# Substitutions in an antibody against a BlaI/MecI/CopY family regulator

An arginine projects from a loop of the target, offering a positive charge and several hydrogen-bond donors beside a surface of strands and helix. The target is a BlaI/MecI/CopY family transcriptional regulator from uncultured Acetatifactor sp., possibly just one domain of it, and the binder is an antibody Fv. Nothing here is measured in a laboratory: all structures and outcomes are computed.

Target sequence: MKGKHQLTKTEYEIMCLLWQHPGRIKTKEVLGKMNLSGKNWKRQTLNTLLYRLDQKQLVERTHAYVESIASKERLLQLQTQDMLDDLYGGEYLNFIAALTKNTSIENILDECNVPQSLMLN

Starting antibody: VH: EVQLVQSGAEVKKPGASVKVSCKASGYTFTKGSMYWVRQAPGQGLEWIGEIYPYDGEKNFNEKFKSRATLTVDTSTSTAYLELSSLRSEDTAVYYCARRARLDYWGQGTLVTVSS VL: DIQMTQSPSSLSASVGDRVTITCKASQNIDNYLAWFQQKPGKAPKGLIYSASSLQSGVPSRFSGSGSGTDFTLTISSLQPEDFATYYCQQYSSPPYTFGQGTKVEIK

Predicted structure:
């Protein structure tokens, strides 16, 4: 299941709304907020998107309510791991090198600290 | 790992009350409802009710509404079921459960009601 | 209250058989239906949520189908560990009622 934690832009927008809401939120209220933001959705459109998020293990829902069950931080961690696995073979140092245009972690640490005696780990 | 650990077995006389605890660990206790389910010997599953720990909102099977009290203590991540005016037909294993996406069940608490 | 009626109440089957259990709701519950397996002396274990979605770690021989009022749990090739009692539960509207159960026994 490569990319099982990948979200469409719309799915991410729903999750952002859920993460901002204390506790569970009425599905009707989610629909209203998304439509105020410029969507033109019927309830069934939202139901389909929430079903997809449920399949990704990101929400818990009943007929009337929806709630996130994964934090934003946890989802970002999982997506980062998917990217590392897919693009870098799980080797995070290769990712760091690509991100920073450096060939080693030691060069990155040197650029962050002028006195070498203050470097930690 | 998610765990729901329930209090031990209880023996009660008719007319008494029982309070069963369910201590949760391994997830954010205020996310998602806690369900209570019972099963009399040789019988099926019976949903008692739920409590949403974030705000204390409750729903009951009407059969139990007058006798059941559901509470939570968010500081200890513990849910409680109290059942009053016990009868012999209340003899059952009582389960707490975290439902839907996070399907976790407590180990069950046997409550025996006998003279 | 939404009544959940399972069929059959019990069945006997052999290892390798295809087993089908049905659950009928007294009113529309969309896809808010779960299936559980219970072995003697154990807590129930979730198999299916949202009518057709497999819980994590559940073997692919289990499948669920249906929406609205009519639902089916299917075991494509029964294994020795599948002899148990199976329950459906609706979670559309409180009270979240269970079916009466279906006992699957060794033939």
């Amino acid at each position: 299941m490569k990319g099982k934690h990948q979200l469409t832009k719309t799915e991410y927008e729903i999750m952002c709304l859920l993460w901002q809401h204390p506790g569970r939120i009425k599905t009707k209220e989610v629909l209203g907020k998304m439509n105020l933001s410029g969507k033109n959705w019927k309830r069934q459109t939202l139901n389909t998107l929430l079903y997809r998020l449920d399949q990704k293990q990101l929400v818990e829902r009943t007929h009337a309510y929806v709630e996130s069950i994964a934090s934003k931080e946890r989802l970002l961690q999982l997506q980062t791991q998917d990217m590392l696995d897919d693009l870098y073979g799980g080797e995070y140092l290769n990712f760091i090198a690509a991100l920073t245009k450096n060939t080693s972690i030691e060069n990155i640490l040197d650029e962050c600290n002028v006195p070498q005696s203050l470097m930690l780990n | 790992e998610v765990q729901l650990v329930q209090s031990g077995a209880e023996v009660k006389k008719p007319g008494a009350s029982v309070k069963v605890s369910c201590k949760a660990s391994g997830y954010t206790f205020t996310k998602g409802s806690m369900y209570w389910v019972r099963q009399a010997p040789g019988q099926g599953l019976e949903w008692i009710g739920e409590i949403y720990p974030y705000d204390g909102e409750k729903n009951f099977n009407e059969k139990f509404k007058s006798r059941a009290t559901l509470t939570v203590d968010t500081s200890t991540s513990t849910a409680y079921l109290e059942l009053s005016s016990l009868r012999s037909e209340d003899t059952a294993v009582y389960y707490c459960a975290r439902r839907a996406r996070l399907d976790y069940w407590g180990q069950g608490t046997l409550v025996t009601v006998s003279s | 209250d939404i009544q959940m009626t399972q069929s059959p109440s019990s069945l006997s089957a052999s290892v390798g058989d295809r087993v089908t259990i049905t659950c009928k709701a007294s009113q529309n519950i969309d896809n808010y239906l779960a299936w559980f397996q219970q072995k003697p002396g154990k807590a129930p274990k979730g198999l299916i949520y949202s009518a057709s979605s497999l819980q994590s770690g559940v073997p692919s021989r289990f499948s669920g189908s249906g929406s609205g009022t009519d639902f089916t749990l299917t075991i494509s090739s029964l294994q020795p560990e599948d002899f148990a009692t199976y329950y459906c539960q609706q979670y559309s509207s409180p009270p979240y009622t269970f079916g009466q159960g279906t006992k699957v026994e060794i033939k």

Numbering is sequential along each chain. H: and L: mark the antibody's heavy and light chains, and unprefixed residues belong to the target. Each round modifies the template, the best design so far, and is compared with it.

## Round 1: L:Y32->H

With L:Y32->H, the modelled interaction gets weaker, and the template stands. This CDR-L1 tyrosine lies against R61, T62 and H63, hydrogen bonding to R61 and the T62 backbone. The histidine variant cannot be placed reliably, but its smaller ring probably cannot reproduce that combination of packing and reach.

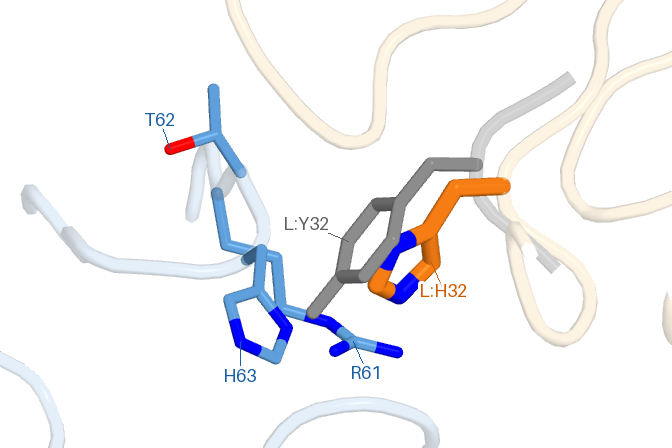
L:Y32->H beside R61, T62 and H63, with the old side chain gray, the new one orange and target residues blue. Here and below, any dashes link polar atoms that lie close in one sampled model; the text follows the consensus of the predictions, so the two can differ.

## Round 2: H:G32->E

H:G32->E is predicted to destabilize the complex severely and is dropped. The CDR-H1 glycine hydrogen bonds through its backbone to E67. The variant's position is uncertain, though glutamate plausibly crowds this close approach and brings negative charge toward E67 and E60.

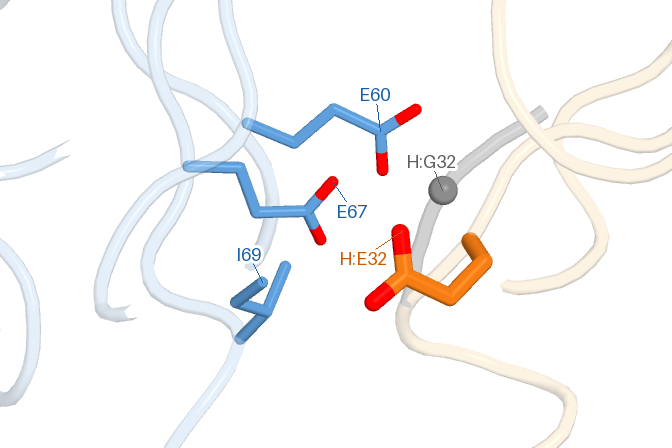
H:G32->E near E60, E67 and I69, overlaid on the template's pose.

## Round 3: H:Y52->I

The modelled interface deteriorates sharply with H:Y52->I, so tyrosine stays. In CDR-H2, its ring rests on G23, R24 and E67, and it hydrogen bonds to E67 and the R24 backbone. No dependable arrangement emerges for isoleucine, which lacks a hydroxyl and whose branched shape may fit poorly in place of a flat ring.

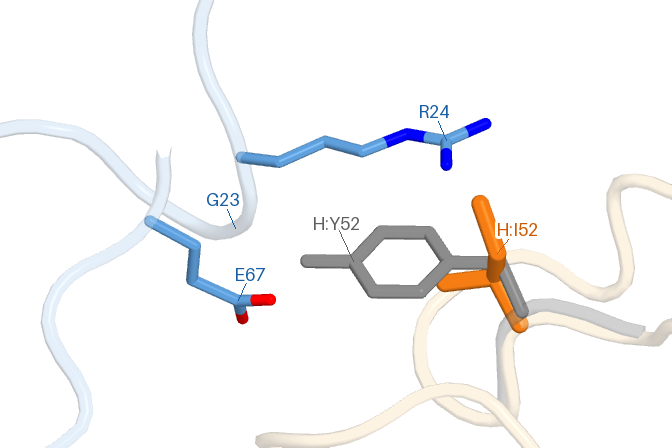
H:Y52->I with G23, R24 and E67, overlaid on the template's pose.

## Round 4: H:R101->D

H:R101->D is expected to give a much weaker binder and is discarded. The CDR-H3 arginine forms a salt bridge with D54 and leans on Q57 and E60. The variant's contacts are unresolved, but a short, negative side chain would likely trade that attraction for repulsion.

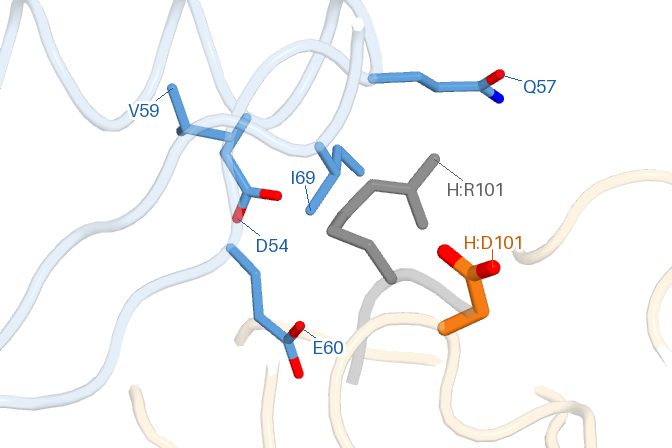
H:R101->D among D54, Q57, V59, E60 and I69, overlaid on the template's pose.

## Round 5: L:N31->I

L:N31->I leaves the modelled interaction essentially unchanged and is not adopted. The CDR-L1 asparagine only grazes Y51 and R61, whereas isoleucine packs against Y51. An added nonpolar contact does not necessarily bring a net gain.

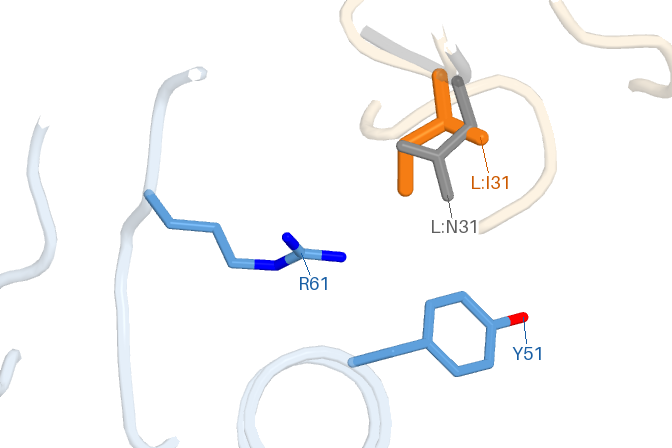
L:N31->I beside Y51 and R61.

## Round 6: H:Y54->V

After H:Y54->V, the modelled interaction gets far weaker, and the template is retained. This CDR-H2 tyrosine covers P22 and G23 in a target loop. Proline and the exposed backbone of glycine make good partners for an aromatic face. Valine is probably too short to cover them, although its placement is uncertain.

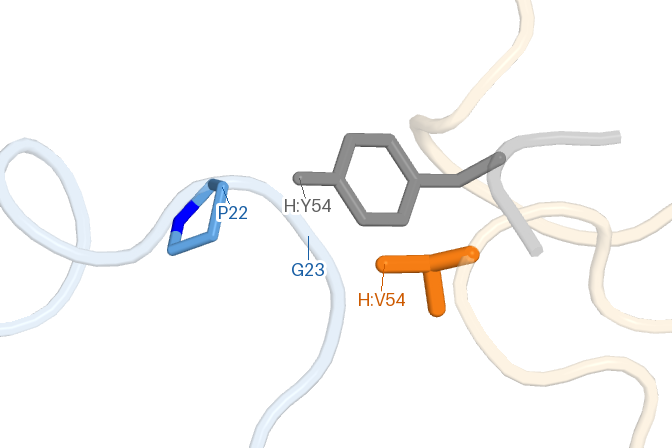
H:Y54->V beside P22 and G23.

## Round 7: H:Y52->F

H:Y52->F is predicted to destabilize the complex, less severely than isoleucine, and is set aside. Phenylalanine keeps the ring but lacks the hydroxyl for bonding to E67 or the R24 backbone. With no trustworthy pose, the reason is an inference: the ring alone seems insufficient.

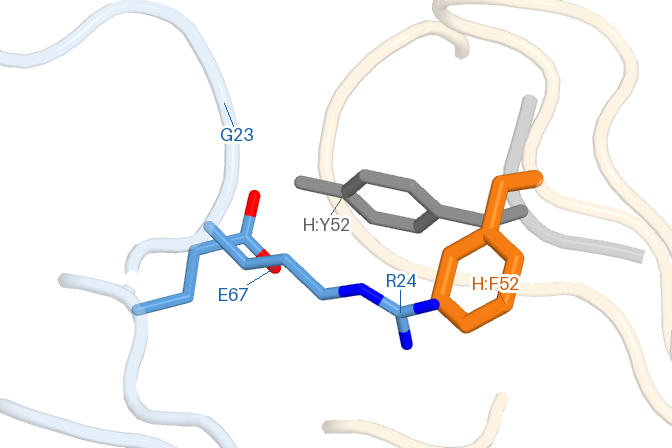
H:Y52->F with G23, R24 and E67, overlaid on the template's pose.

## Round 8: H:Y54->W

The modelled interface deteriorates with H:Y54->W, though less than with valine, and tyrosine remains. The variant yields no firm geometry. The two results suggest that P22 and G23 suit an aromatic ring, with tyrosine a closer fit than the bulkier tryptophan.

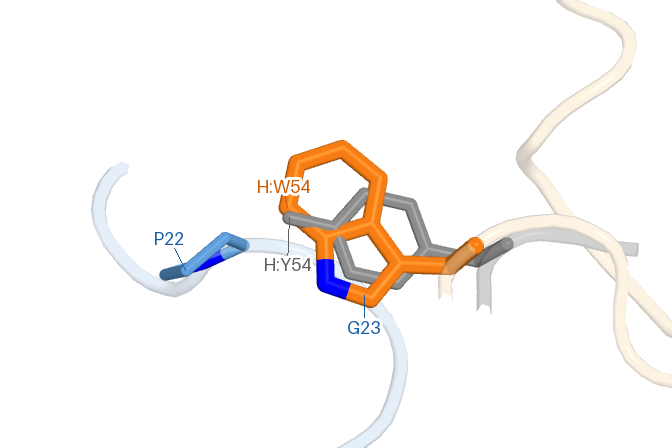
H:Y54->W beside P22 and G23.

## Round 9: H:A100->R

H:A100->R makes no appreciable difference to predicted binding, so alanine is kept. This CDR-H3 residue goes from brushing E60 to packing against E60 and T62, with a backbone hydrogen bond to E60. That bond needs no particular side chain, and the new charge forms no salt bridge, which may explain the lack of benefit.

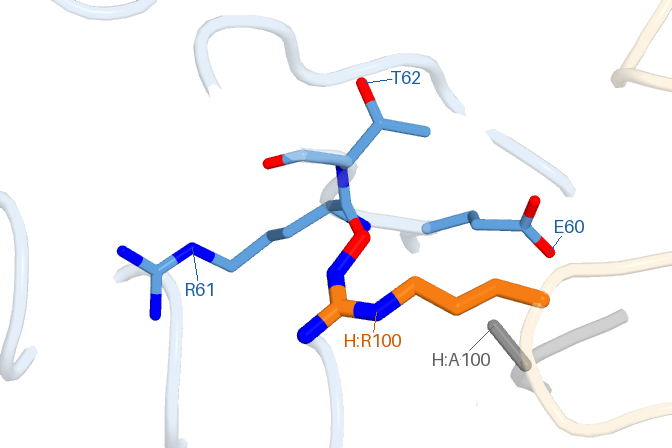
H:A100->R near E60, R61 and T62.

## Round 10: L:S53->L

With L:S53->L, the modelled interface improves, and the variant becomes the template. The CDR-L2 serine hydrogen bonds to Q55, while leucine instead packs on Y51 and Q55, a turn apart on a target helix. Covering this surface appears to be worth more than the small polar contact. Elsewhere, L:S50 gains packing against Y51, and L:S92 forms a backbone-to-backbone hydrogen bond with H63.

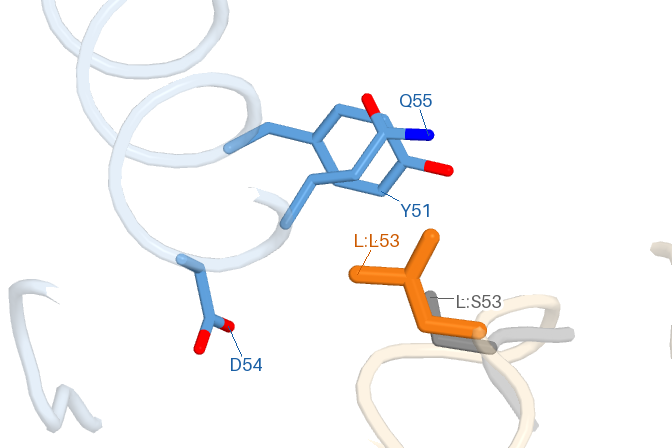
L:S53->L against Y51, D54 and Q55.

## Round 11: H:Y52->G

H:Y52->G is expected to make a weaker binder, and the template is unchanged. Glycine gives up the tyrosine's packing and hydrogen bonds, barely reaching R24, and the antibody shifts. H:E50 and H:D55 gain salt bridges to R24, and H:Y54 meets H21. However, H:S33 and H:E57 lose their bonds to R24, and H:R98 loses its salt bridge to E60. This partial compensation may be why having no side chain costs less than having isoleucine.

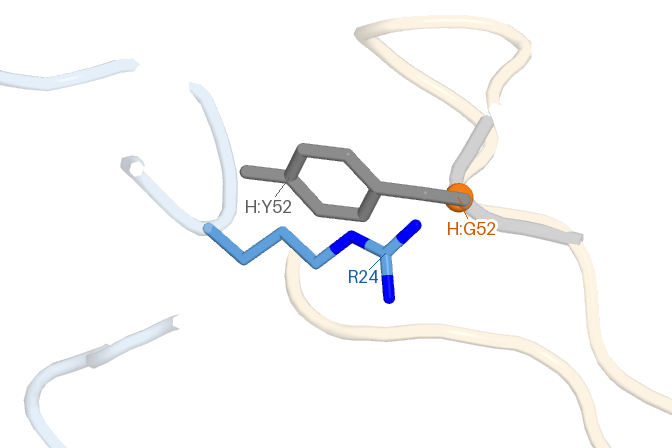
H:Y52->G near R24, with the template overlaid on the new pose.

## Round 12: L:Y32->R

The modelled interaction gets much weaker with L:Y32->R, which is rejected. The antibody adopts a different pose, in which the arginine forms a salt bridge with D54 in place of the tyrosine's contacts with R61, T62 and H63. Together with histidine, this suggests that tyrosine's shape and hydroxyl help fix the antibody's orientation. A positive charge may also sit badly beside R61.

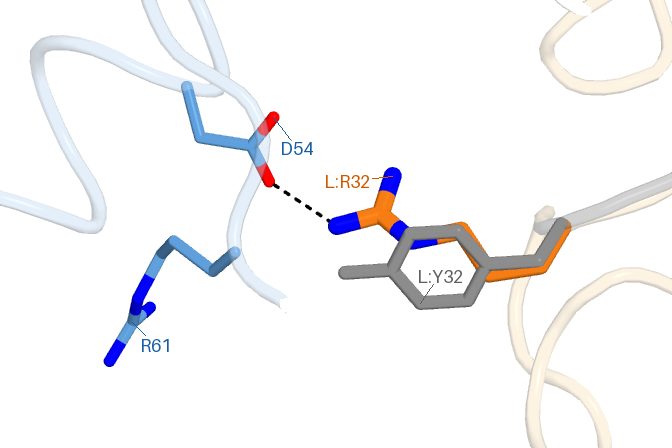
L:Y32->R with D54 and R61, with the template overlaid on the new pose.

## Round 13: L:S50->L

L:S50->L is predicted to destabilize the complex and is not carried forward. The CDR-L2 serine touches Y51 and hydrogen bonds to D54, whereas leucine packs on both without the bond. H:L102 gains contact with I69, but the L:Y49 packing on D54 disappears, as do the hydrogen bonds from L:S52 to Y51 and from L:S92 to H63. Extra bulk here seems to disturb the surrounding fit.

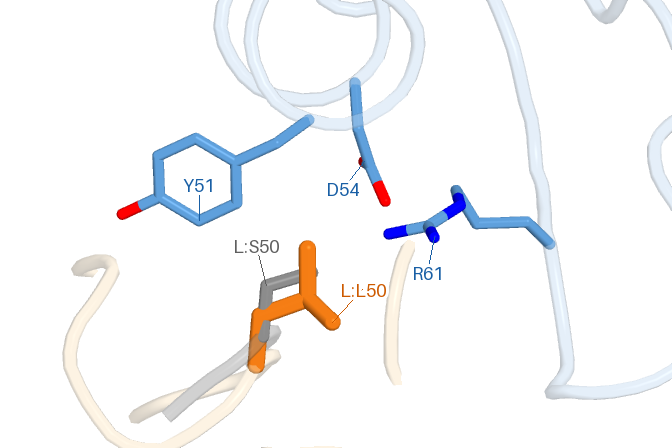
L:S50->L among Y51, D54 and R61.

## Round 14: L:S50->R

The modelled interface deteriorates greatly with L:S50->R, so serine stays. Arginine could in principle pair with D54, but no convincing pose emerges. As with leucine, size is a likely problem, perhaps compounded by repulsion from R61.

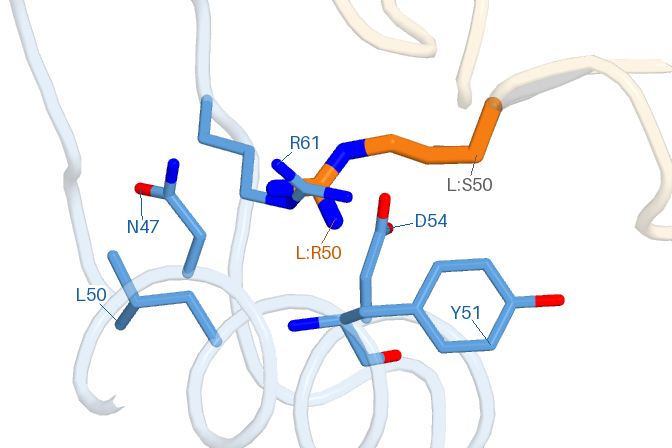
L:S50->R near N47, L50, Y51, D54 and R61, overlaid on the template's pose.

## Round 15: L:P94->D

With L:P94->D, the modelled interaction gets stronger, and the variant becomes the template. Neither residue makes steady contact with the target from this CDR-L3 position. Elsewhere, H:E50 gains a salt bridge with R24, H:R99 packs on I69, and the H:A100 backbone bonds to E60. The H:R98 salt bridge to E60 and the L:S92 bond to H63 are lost. The effect appears indirect, perhaps through loop shape or charge, and the contacts do not settle its cause.

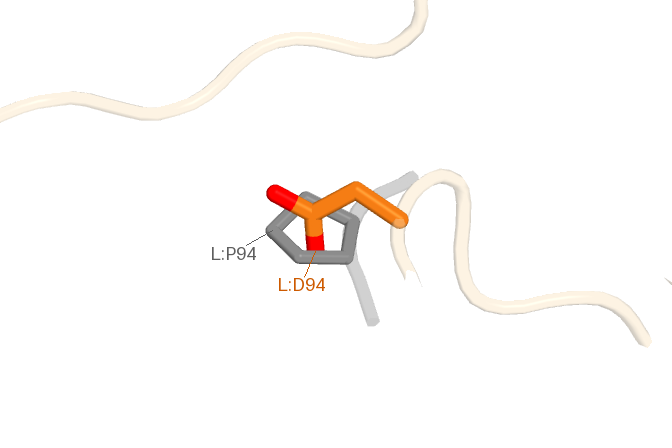
L:P94->D, with no target residue close enough to be drawn.

## The design with L:S53->L + L:P94->D

The best design carries L:S53->L + L:P94->D. It is expected to be a much stronger binder than the starting antibody, although its interface is predicted with only moderate confidence.

Final antibody: VH: EVQLVQSGAEVKKPGASVKVSCKASGYTFTKGSMYWVRQAPGQGLEWIGEIYPYDGEKNFNEKFKSRATLTVDTSTSTAYLELSSLRSEDTAVYYCARRARLDYWGQGTLVTVSS VL: DIQMTQSPSSLSASVGDRVTITCKASQNIDNYLAWFQQKPGKAPKGLIYSASLLQSGVPSRFSGSGSGTDFTLTISSLQPEDFATYYCQQYSSDPYTFGQGTKVEIK

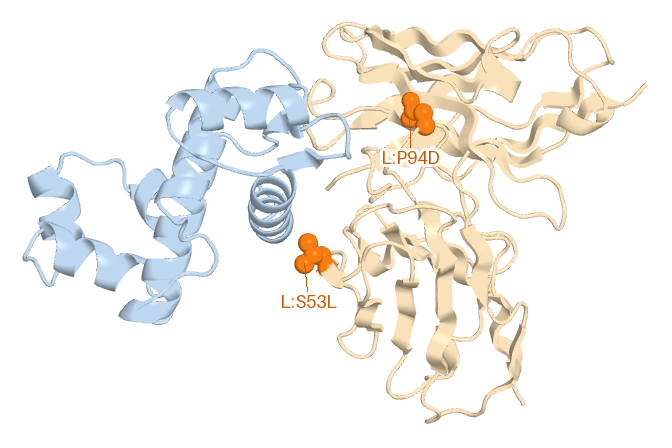
The whole final complex, with the target pale blue, the antibody pale orange and the changed side chains as orange spheres.

## What the target wants from a binder

The predictions favor tyrosines at H:52 against G23, R24 and E67, at H:54 over P22 and G23, and at L:32 along R61, T62 and H63. Even other aromatic side chains fall short at these positions.

They also favor complementary charges, notably H:R101 against D54. The final model pairs H:K31 with E67 and both H:E50 and H:E57 with R24, although no round tests those antibody positions directly.

Along the target helix, the preference is for leucine at L:53 to cover Y51 and Q55, and a small hydrogen-bonding serine at L:50 beside D54. Glycine suits the close approach at H:32, and aspartate at L:94 helps without steady contact.

The predictions argue against acidic side chains at H:32 and H:101, bulk at L:50, and arginine at L:32. Added packing at L:31 or H:100 brings no clear advantage.